Engineer: The target is a PH domain-containing protein from Rothia, possibly just one domain of it.

Its sequence is: MPTPTTNAILAWTLISEIQHPADLPQILTTNEHPIVSFKTFRDSATFTNKRLIVRDAQGLTGKKVEMYSLPYSSIHMWSSENSASSLDRDEELELWTKMGHIKIRIRKGLDVRKIDRLISENVLK

My starting minibinder, 85 residues long, is: SLKEEFVKAIWSFEDAGLEYEKYAKKEEKKGKLDKTKNKIYNILKYIYIKILNEYSEPGKKNEELLKLLIEILKIMTEILKILAQ

Predicted structure:
Amino acid sequence: MPTPTTNAILAWTLISEIQHPADLPQILTTNEHPIVSFKTFRDSATFTNKRLIVRDAQGLTGKKVEMYSLPYSSIHMWSSENSASSLDRDEELELWTKMGHIKIRIRKGLDVRKIDRLISENVLK
Amino acid sequence: SLKEEFVKAIWSFEDAGLEYEKYAKKEEKKGKLDKTKNKIYNILKYIYIKILNEYSEPGKKNEELLKLLIEILKIMTEILKILAQ
């Protein structure tokens, strides 16, 4: 059986911290709350206490939004790296998940160690 | 690896896109926003989304296609850099 096509969660960039998307409560489960949300190039990403929710705009107008949920329980391994010492540079976080190997770029100004800790605390609970 | 090249090409396009968005906002404040440049940007962004969504892990059957998609992303990135001038 062929695996369903993978897509936009392969690689994305956390650009800046934002307010939680206004329509997010419509999809959260009981006892689920958002922790932090980020702007991405294609829309947004939100870390909750249960999953990472990635929203990707689709179509020419960007009005169609795909939403992907990555439960922390699906993460087998993760890695992070700090910026080069000579310049402020973007950082990279990698996740190995049941969906595959995902690469996340963390723009300068965001703290990759804080994000790594967030993932660690929720995966290792 | 070819996956790493693809991801780098994706992120390079995103960087050029963010720079174009900064450029376009400045032009809009001046009342000089070029509608044609914006239309081209939106088309390039749509193609970028389609390329990303069609990604499959490298293998014998798709290696040449993936190399082509990487080159297309690089060209699209250069076009964006030109638009932002």

What is the site like?

Analyst: It combines target strands, carrying A11, T13, K103 and R105, with loops carrying F41, R42 and Q58. The binder meets it with helices 1 and 2. All structures here, and every verdict on whether binding rises, falls or holds, are computed rather than measured.

Engineer: Is predicted binding tighter or looser after K3Q with K45I?

Analyst: Looser. In binder helix 1, K3 hydrogen-bonds to the backbone of target H101, whereas Q3 rests against target I9. In helix 2, I45 touches target F41 as K45 does. Either substitution could be responsible.

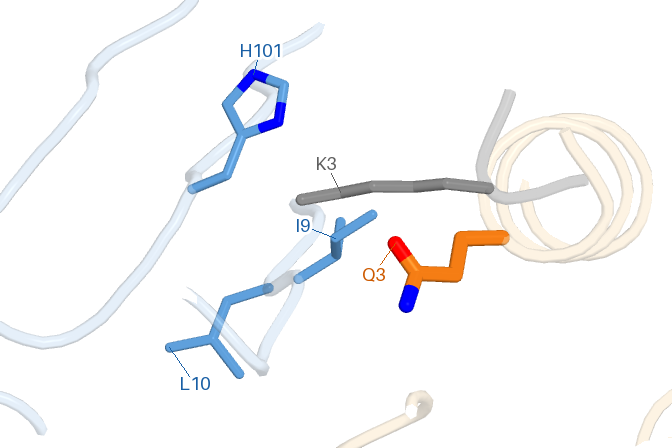
K3Q near target I9, L10 and H101, with the old side chain gray, the new one orange and target residues blue. The close-ups each come from a single predicted structure, whose polar contacts are dashed; the text counts only contacts that most of the models share.

Engineer: Is the binder expected to bind better with F13V?

Analyst: No, worse. F13 in helix 1 lies against target F41, and valine seems too short to keep that contact. Binder W11 and E14 also lose polar links to target R105.

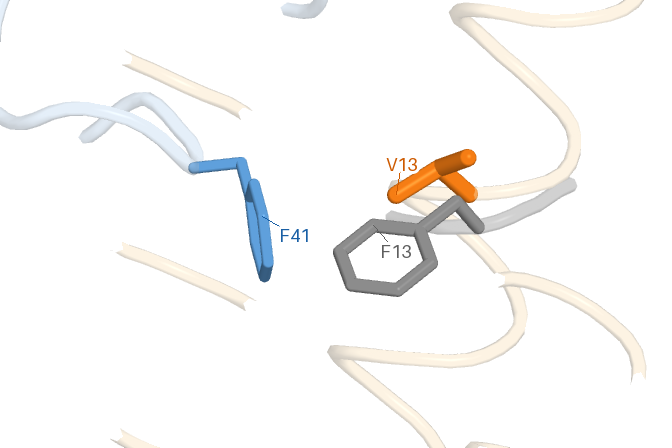
F13V beside target F41.

Engineer: Would ordering E14Y give me a better binder, by the predictions?

Analyst: No, a far worse one. E14 in helix 1 hydrogen-bonds to target T13, touches F41 and forms salt bridges with R42 and R105. The mutant cannot be placed reliably, plausibly because a bulky, neutral ring cannot replace a carboxylate between arginines.

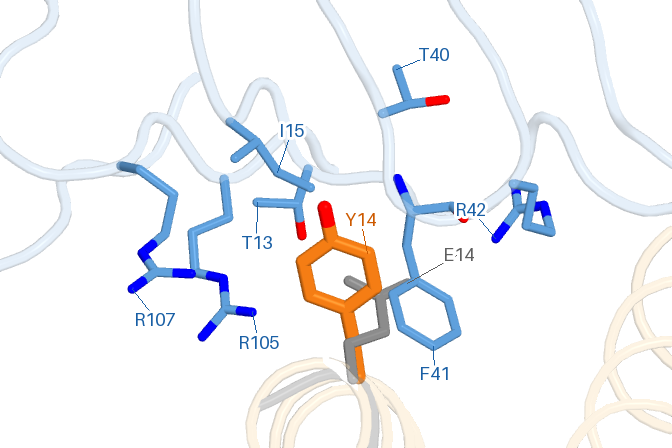
E14Y laid onto the earlier design's pose, near target T13, F41, R42 and R105.

Engineer: Hypothetically, would N42V make modelled binding worse or better?

Analyst: Neither. Asparagine and valine at this helix 2 position both just graze target L60, so there is probably little to gain or lose. The starting design stays the running best.

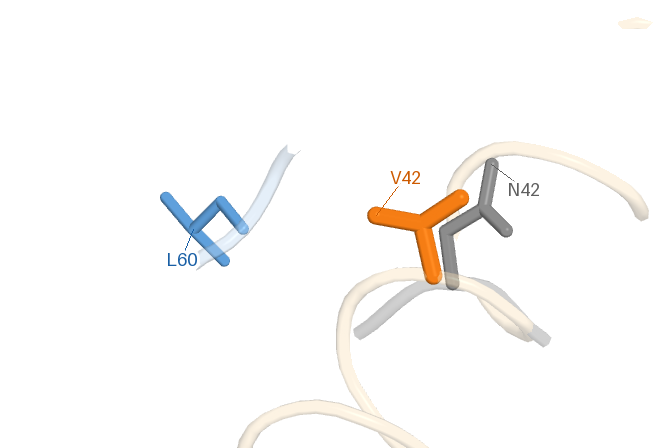
N42V beside target L60.

Engineer: Is the E4D, Y48M mutant a poorer predicted binder than the running best?

Analyst: Yes, poorer. D4 in helix 1 forms a salt bridge with target K103, which E4 only brushes. M48 in helix 2 still meets target F41 and R42, but lacks tyrosine's hydrogen bond to R42. That loss may outweigh the gain, though neither substitution appears alone.

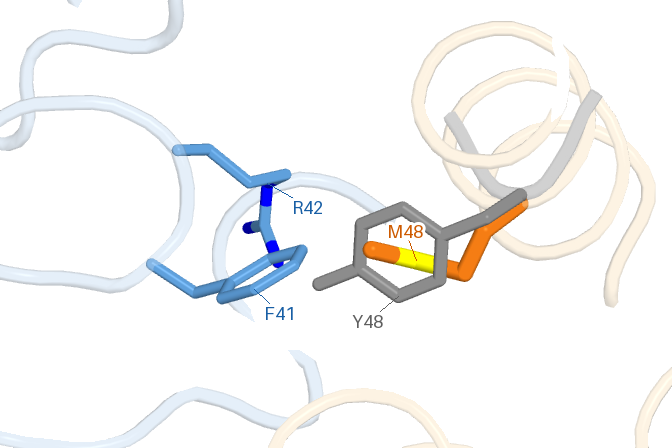
Y48M beside target F41 and R42.

Engineer: Does K3I with G17L weaken or strengthen the computed association?

Analyst: It weakens it greatly. I3 gives up the bond to target H101 and hardly reaches I9. L17 in helix 1 presses on target F41, which glycine only skims, and the binder shifts. Crowding there is possible, but I can't separate the substitutions.

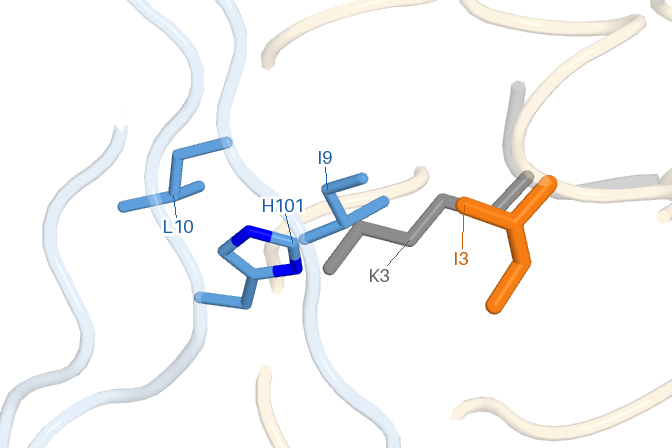
K3I near target I9, L10 and H101.

Engineer: Tighter or looser in the model after F13H with L18V?

Analyst: Looser. H13 has no lasting hold on target F41, and V18, also in helix 1, scarcely reaches target I15 and F41, which leucine covers. Binder E14 loses its links to target T13 and R105 too. Thinner hydrophobic cover around F41 is a likely cause.

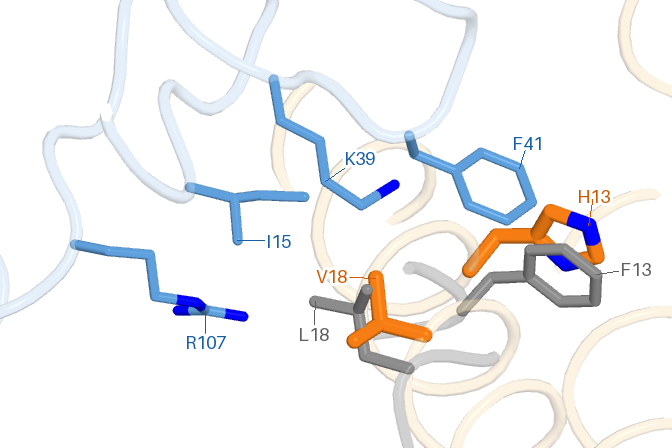
L18V and F13H near target I15, K39, F41 and R107.

Engineer: Is the binder predicted to bind better with F6L and L52F?

Analyst: No, worse. Position 6 in helix 1 loses its contact with target L10. In helix 2, L52 lies against target R42, while F52 also reaches A11. The pose moves and binder Y55 leaves target L10, perhaps to accommodate the ring, although either substitution could contribute.

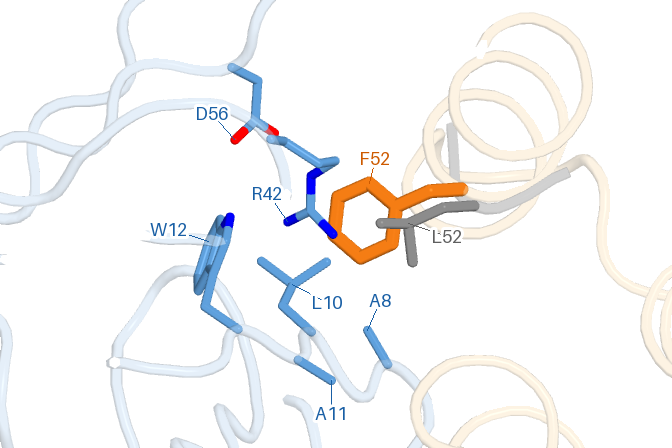
L52F near target L10, A11 and R42.

Engineer: Should I expect a better binder if I order N53T?

Analyst: No, a worse one. N53 in helix 2 hydrogen-bonds to target Q58. Threonine merely brushes Q58 and Y68, its hydroxyl apparently too close to the backbone to make the bond.

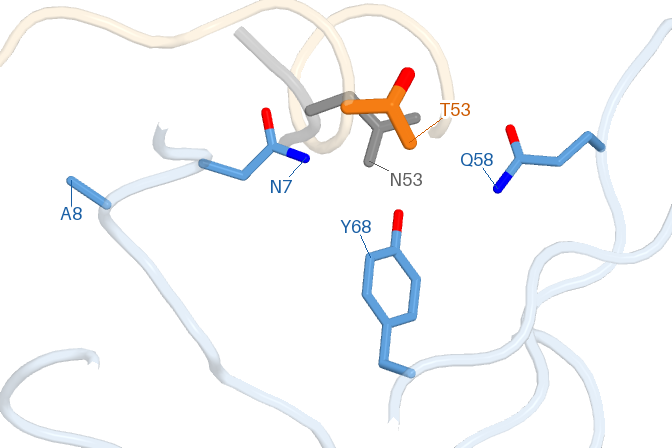
N53T near target Q58 and Y68.

Engineer: Would F13E make predicted binding worse or better?

Analyst: Worse. Glutamate makes only glancing contact with target F41, and binder W11 loses its backbone hydrogen bond to target R105. With valine also falling short, this position seems to need a large nonpolar surface.

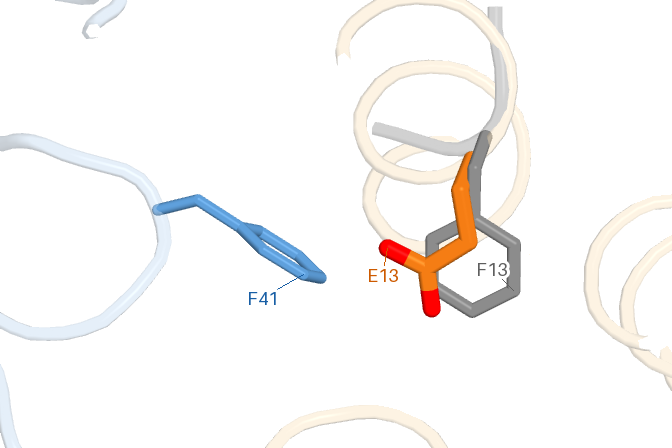
F13E beside target F41.

Engineer: Is the E14F, Y55A mutant computed to be poorer than the running best?

Analyst: Yes, far poorer, with no dependable pose. The substitutions remove the carboxylate that pairs with target R42 and R105, and the helix 2 ring that rests on target L10. Given E14Y, losing the glutamate could suffice, so the cost of Y55A is unknown.

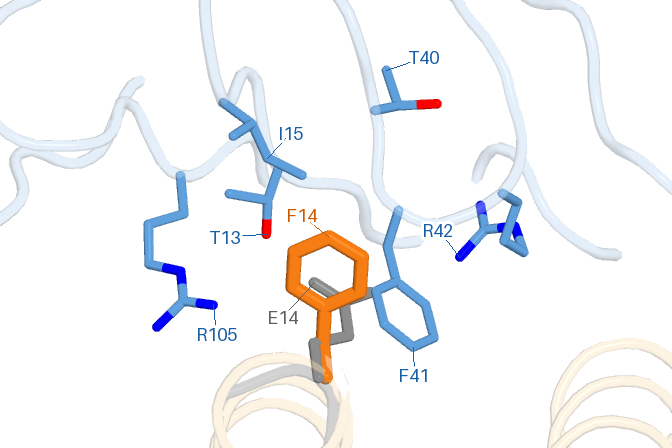
E14F laid onto the earlier design's pose, near target T13, F41, R42 and R105.

Engineer: Does N53K weaken or strengthen the modelled association?

Analyst: It does neither. Lysine keeps the hydrogen bond to target Q58 and adds a salt bridge with target E66. Exposed charge pairs often yield little because water competes for them, which may apply here. It isn't carried forward.

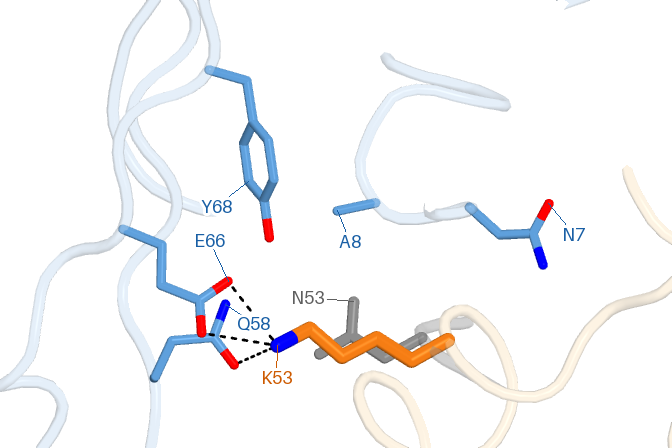
N53K near target Q58, E66 and Y68.

Engineer: Do the predictions give tighter or looser binding after L52Q?

Analyst: Looser. Glutamine replaces leucine's nonpolar contact with hydrogen bonds to target R42 and the backbone of A11. These may not repay the cost of stripping water from an amide.

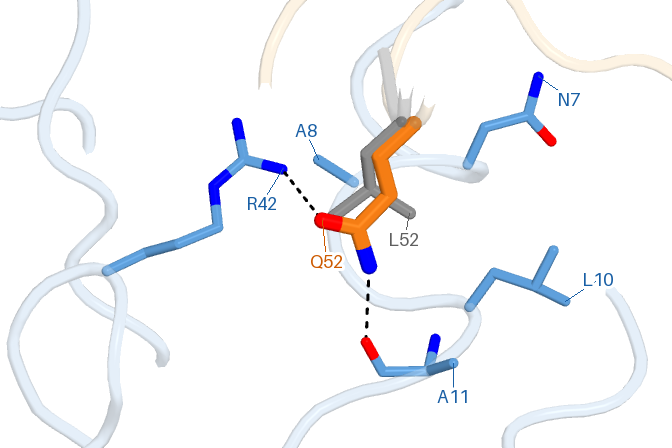
L52Q near target A11 and R42.

Engineer: Does the modelled binder do better with K3M and L52F?

Analyst: No, worse. M3 trades the bond to target H101 for contact with I9. F52 spreads over target L10, A11 and R42, while binder F6 and Y55 lose L10. Y55 does so in both L52F mutants, suggesting the ring displaces it, though L52F never appears alone.

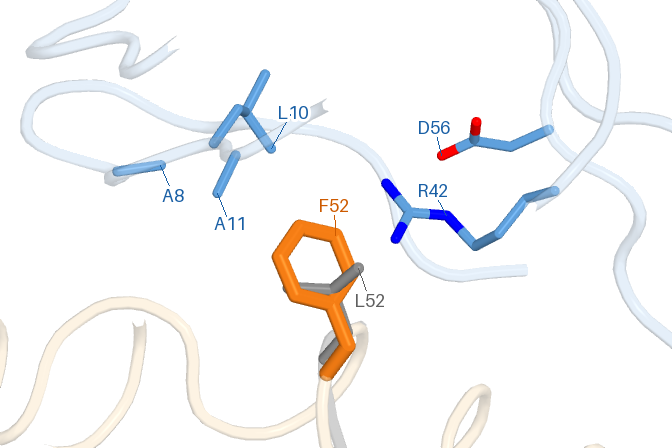
L52F near target A8, L10, A11, R42 and D56.

Engineer: Would ordering F6M get me a better predicted binder?

Analyst: Yes, a better one, and it becomes the running best. F6 touches target L10, yet M6 has no persistent target contact. Binder K3 moves from target H101 to N7 and I9, hydrogen-bonding to the N7 backbone. Flexible methionine may let this end of helix 1 settle differently, but the contacts don't clearly explain the gain.

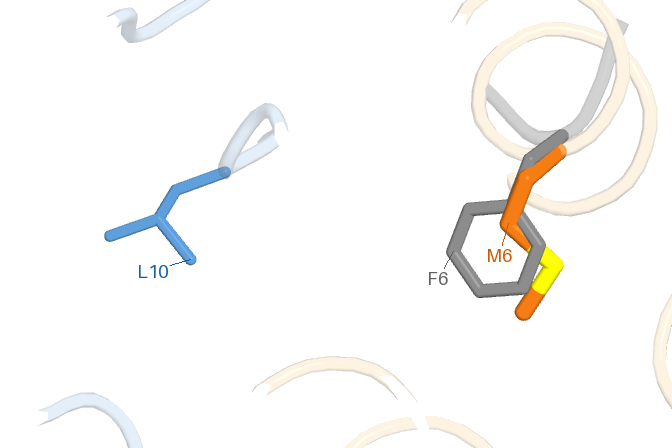
F6M beside target L10.

Engineer: On top of F6M, would L18K with N53Q make computed binding worse or better?

Analyst: Worse. K18 still lies against target I15 and F41, and Q53 still hydrogen-bonds to target Q58, so the contacts offer no explanation. A charge beside that hydrophobic patch could be costly, but the pair leaves that unresolved.

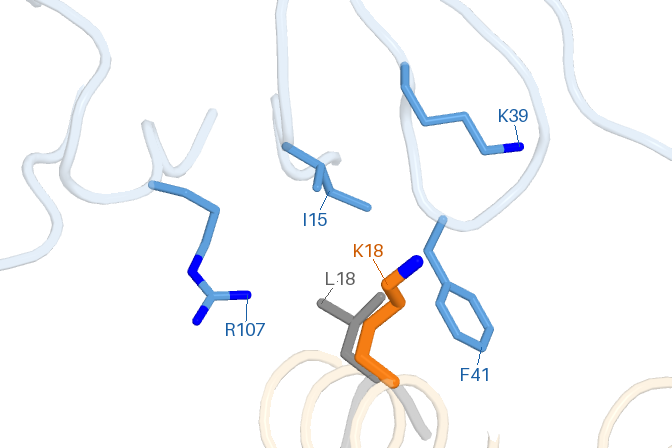
L18K near target I15, K39, F41 and R107.

Engineer: Is the N53S mutant expected to be poorer than the running best?

Analyst: Yes, poorer. Serine loses the bond to target Q58 and only grazes N7, while binder K3 returns to target H101. Like threonine, serine seems too short.

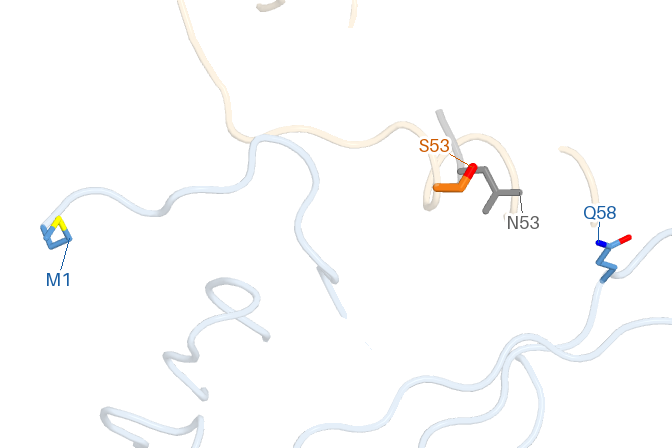
N53S near target M1 and Q58.

Engineer: Does D15S with L52M weaken or strengthen the predicted association?

Analyst: It strengthens it, and both are kept. In helix 1, S15 hydrogen-bonds to target R105 in place of aspartate's salt bridge. M52 lies against target R42, as leucine does. Binder W11 regains contact with target I104, and binder K45 and I49 meet target L60 and G59. A flexible nonpolar chain may seat helix 2 better, but neither substitution can take the credit alone.

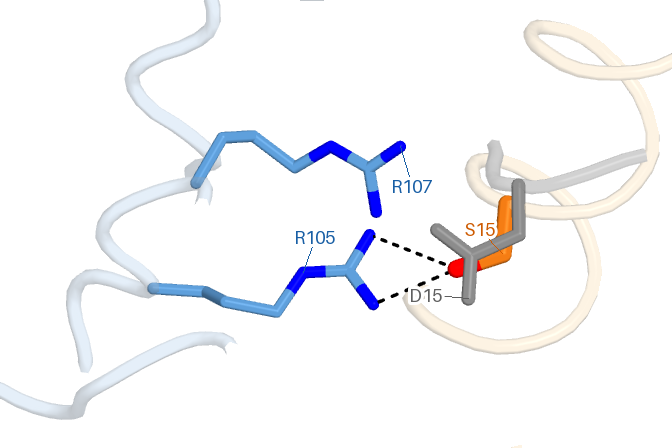
D15S beside target R105 and R107.

Engineer: Which design comes out best overall?

Analyst: The one carrying F6M, D15S and L52M, which is predicted to bind better than the start, with a confidently modelled interface.

Its sequence is: SLKEEMVKAIWSFESAGLEYEKYAKKEEKKGKLDKTKNKIYNILKYIYIKIMNEYSEPGKKNEELLKLLIEILKIMTEILKILAQ

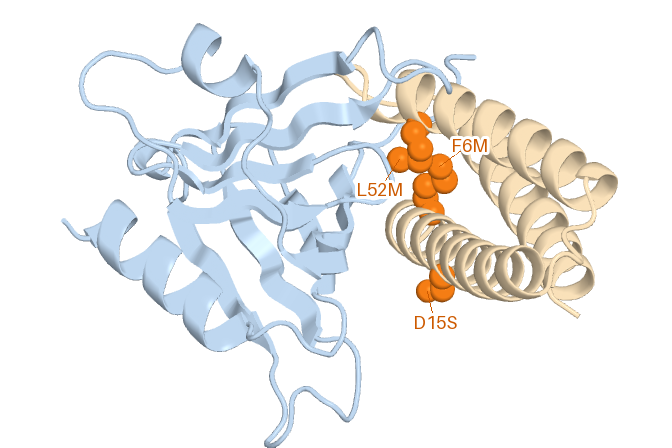
The whole final complex, with the target pale blue, the binder pale orange and side chains that differ from the start as orange spheres.

Engineer: So what does this target want from a binder?

Analyst: The predictions favor glutamate at binder position 14, between target R42 and R105, and hydrophobic cover for target F41 from F13 and probably L18 and Y48. Binder W11 lies across target A11, E92 and K103 to R105, though no mutant probes it. Nor does any probe binder K60 to E63, which meet target T3 to A8 in the final model.

They also favor methionine at binder position 6, a nonpolar, nonaromatic chain at 52, and a polar chain at 53 long enough to reach target Q58. Position 15 need not be charged, at least alongside M52.

They disfavor aromatic rings at binder position 14, valine or glutamate at 13, glutamine at 52, and serine or threonine at 53. Bulk at 17 or 52 is suspect, on evidence from paired substitutions only. An added hydrogen bond or salt bridge does not by itself mean tighter predicted binding.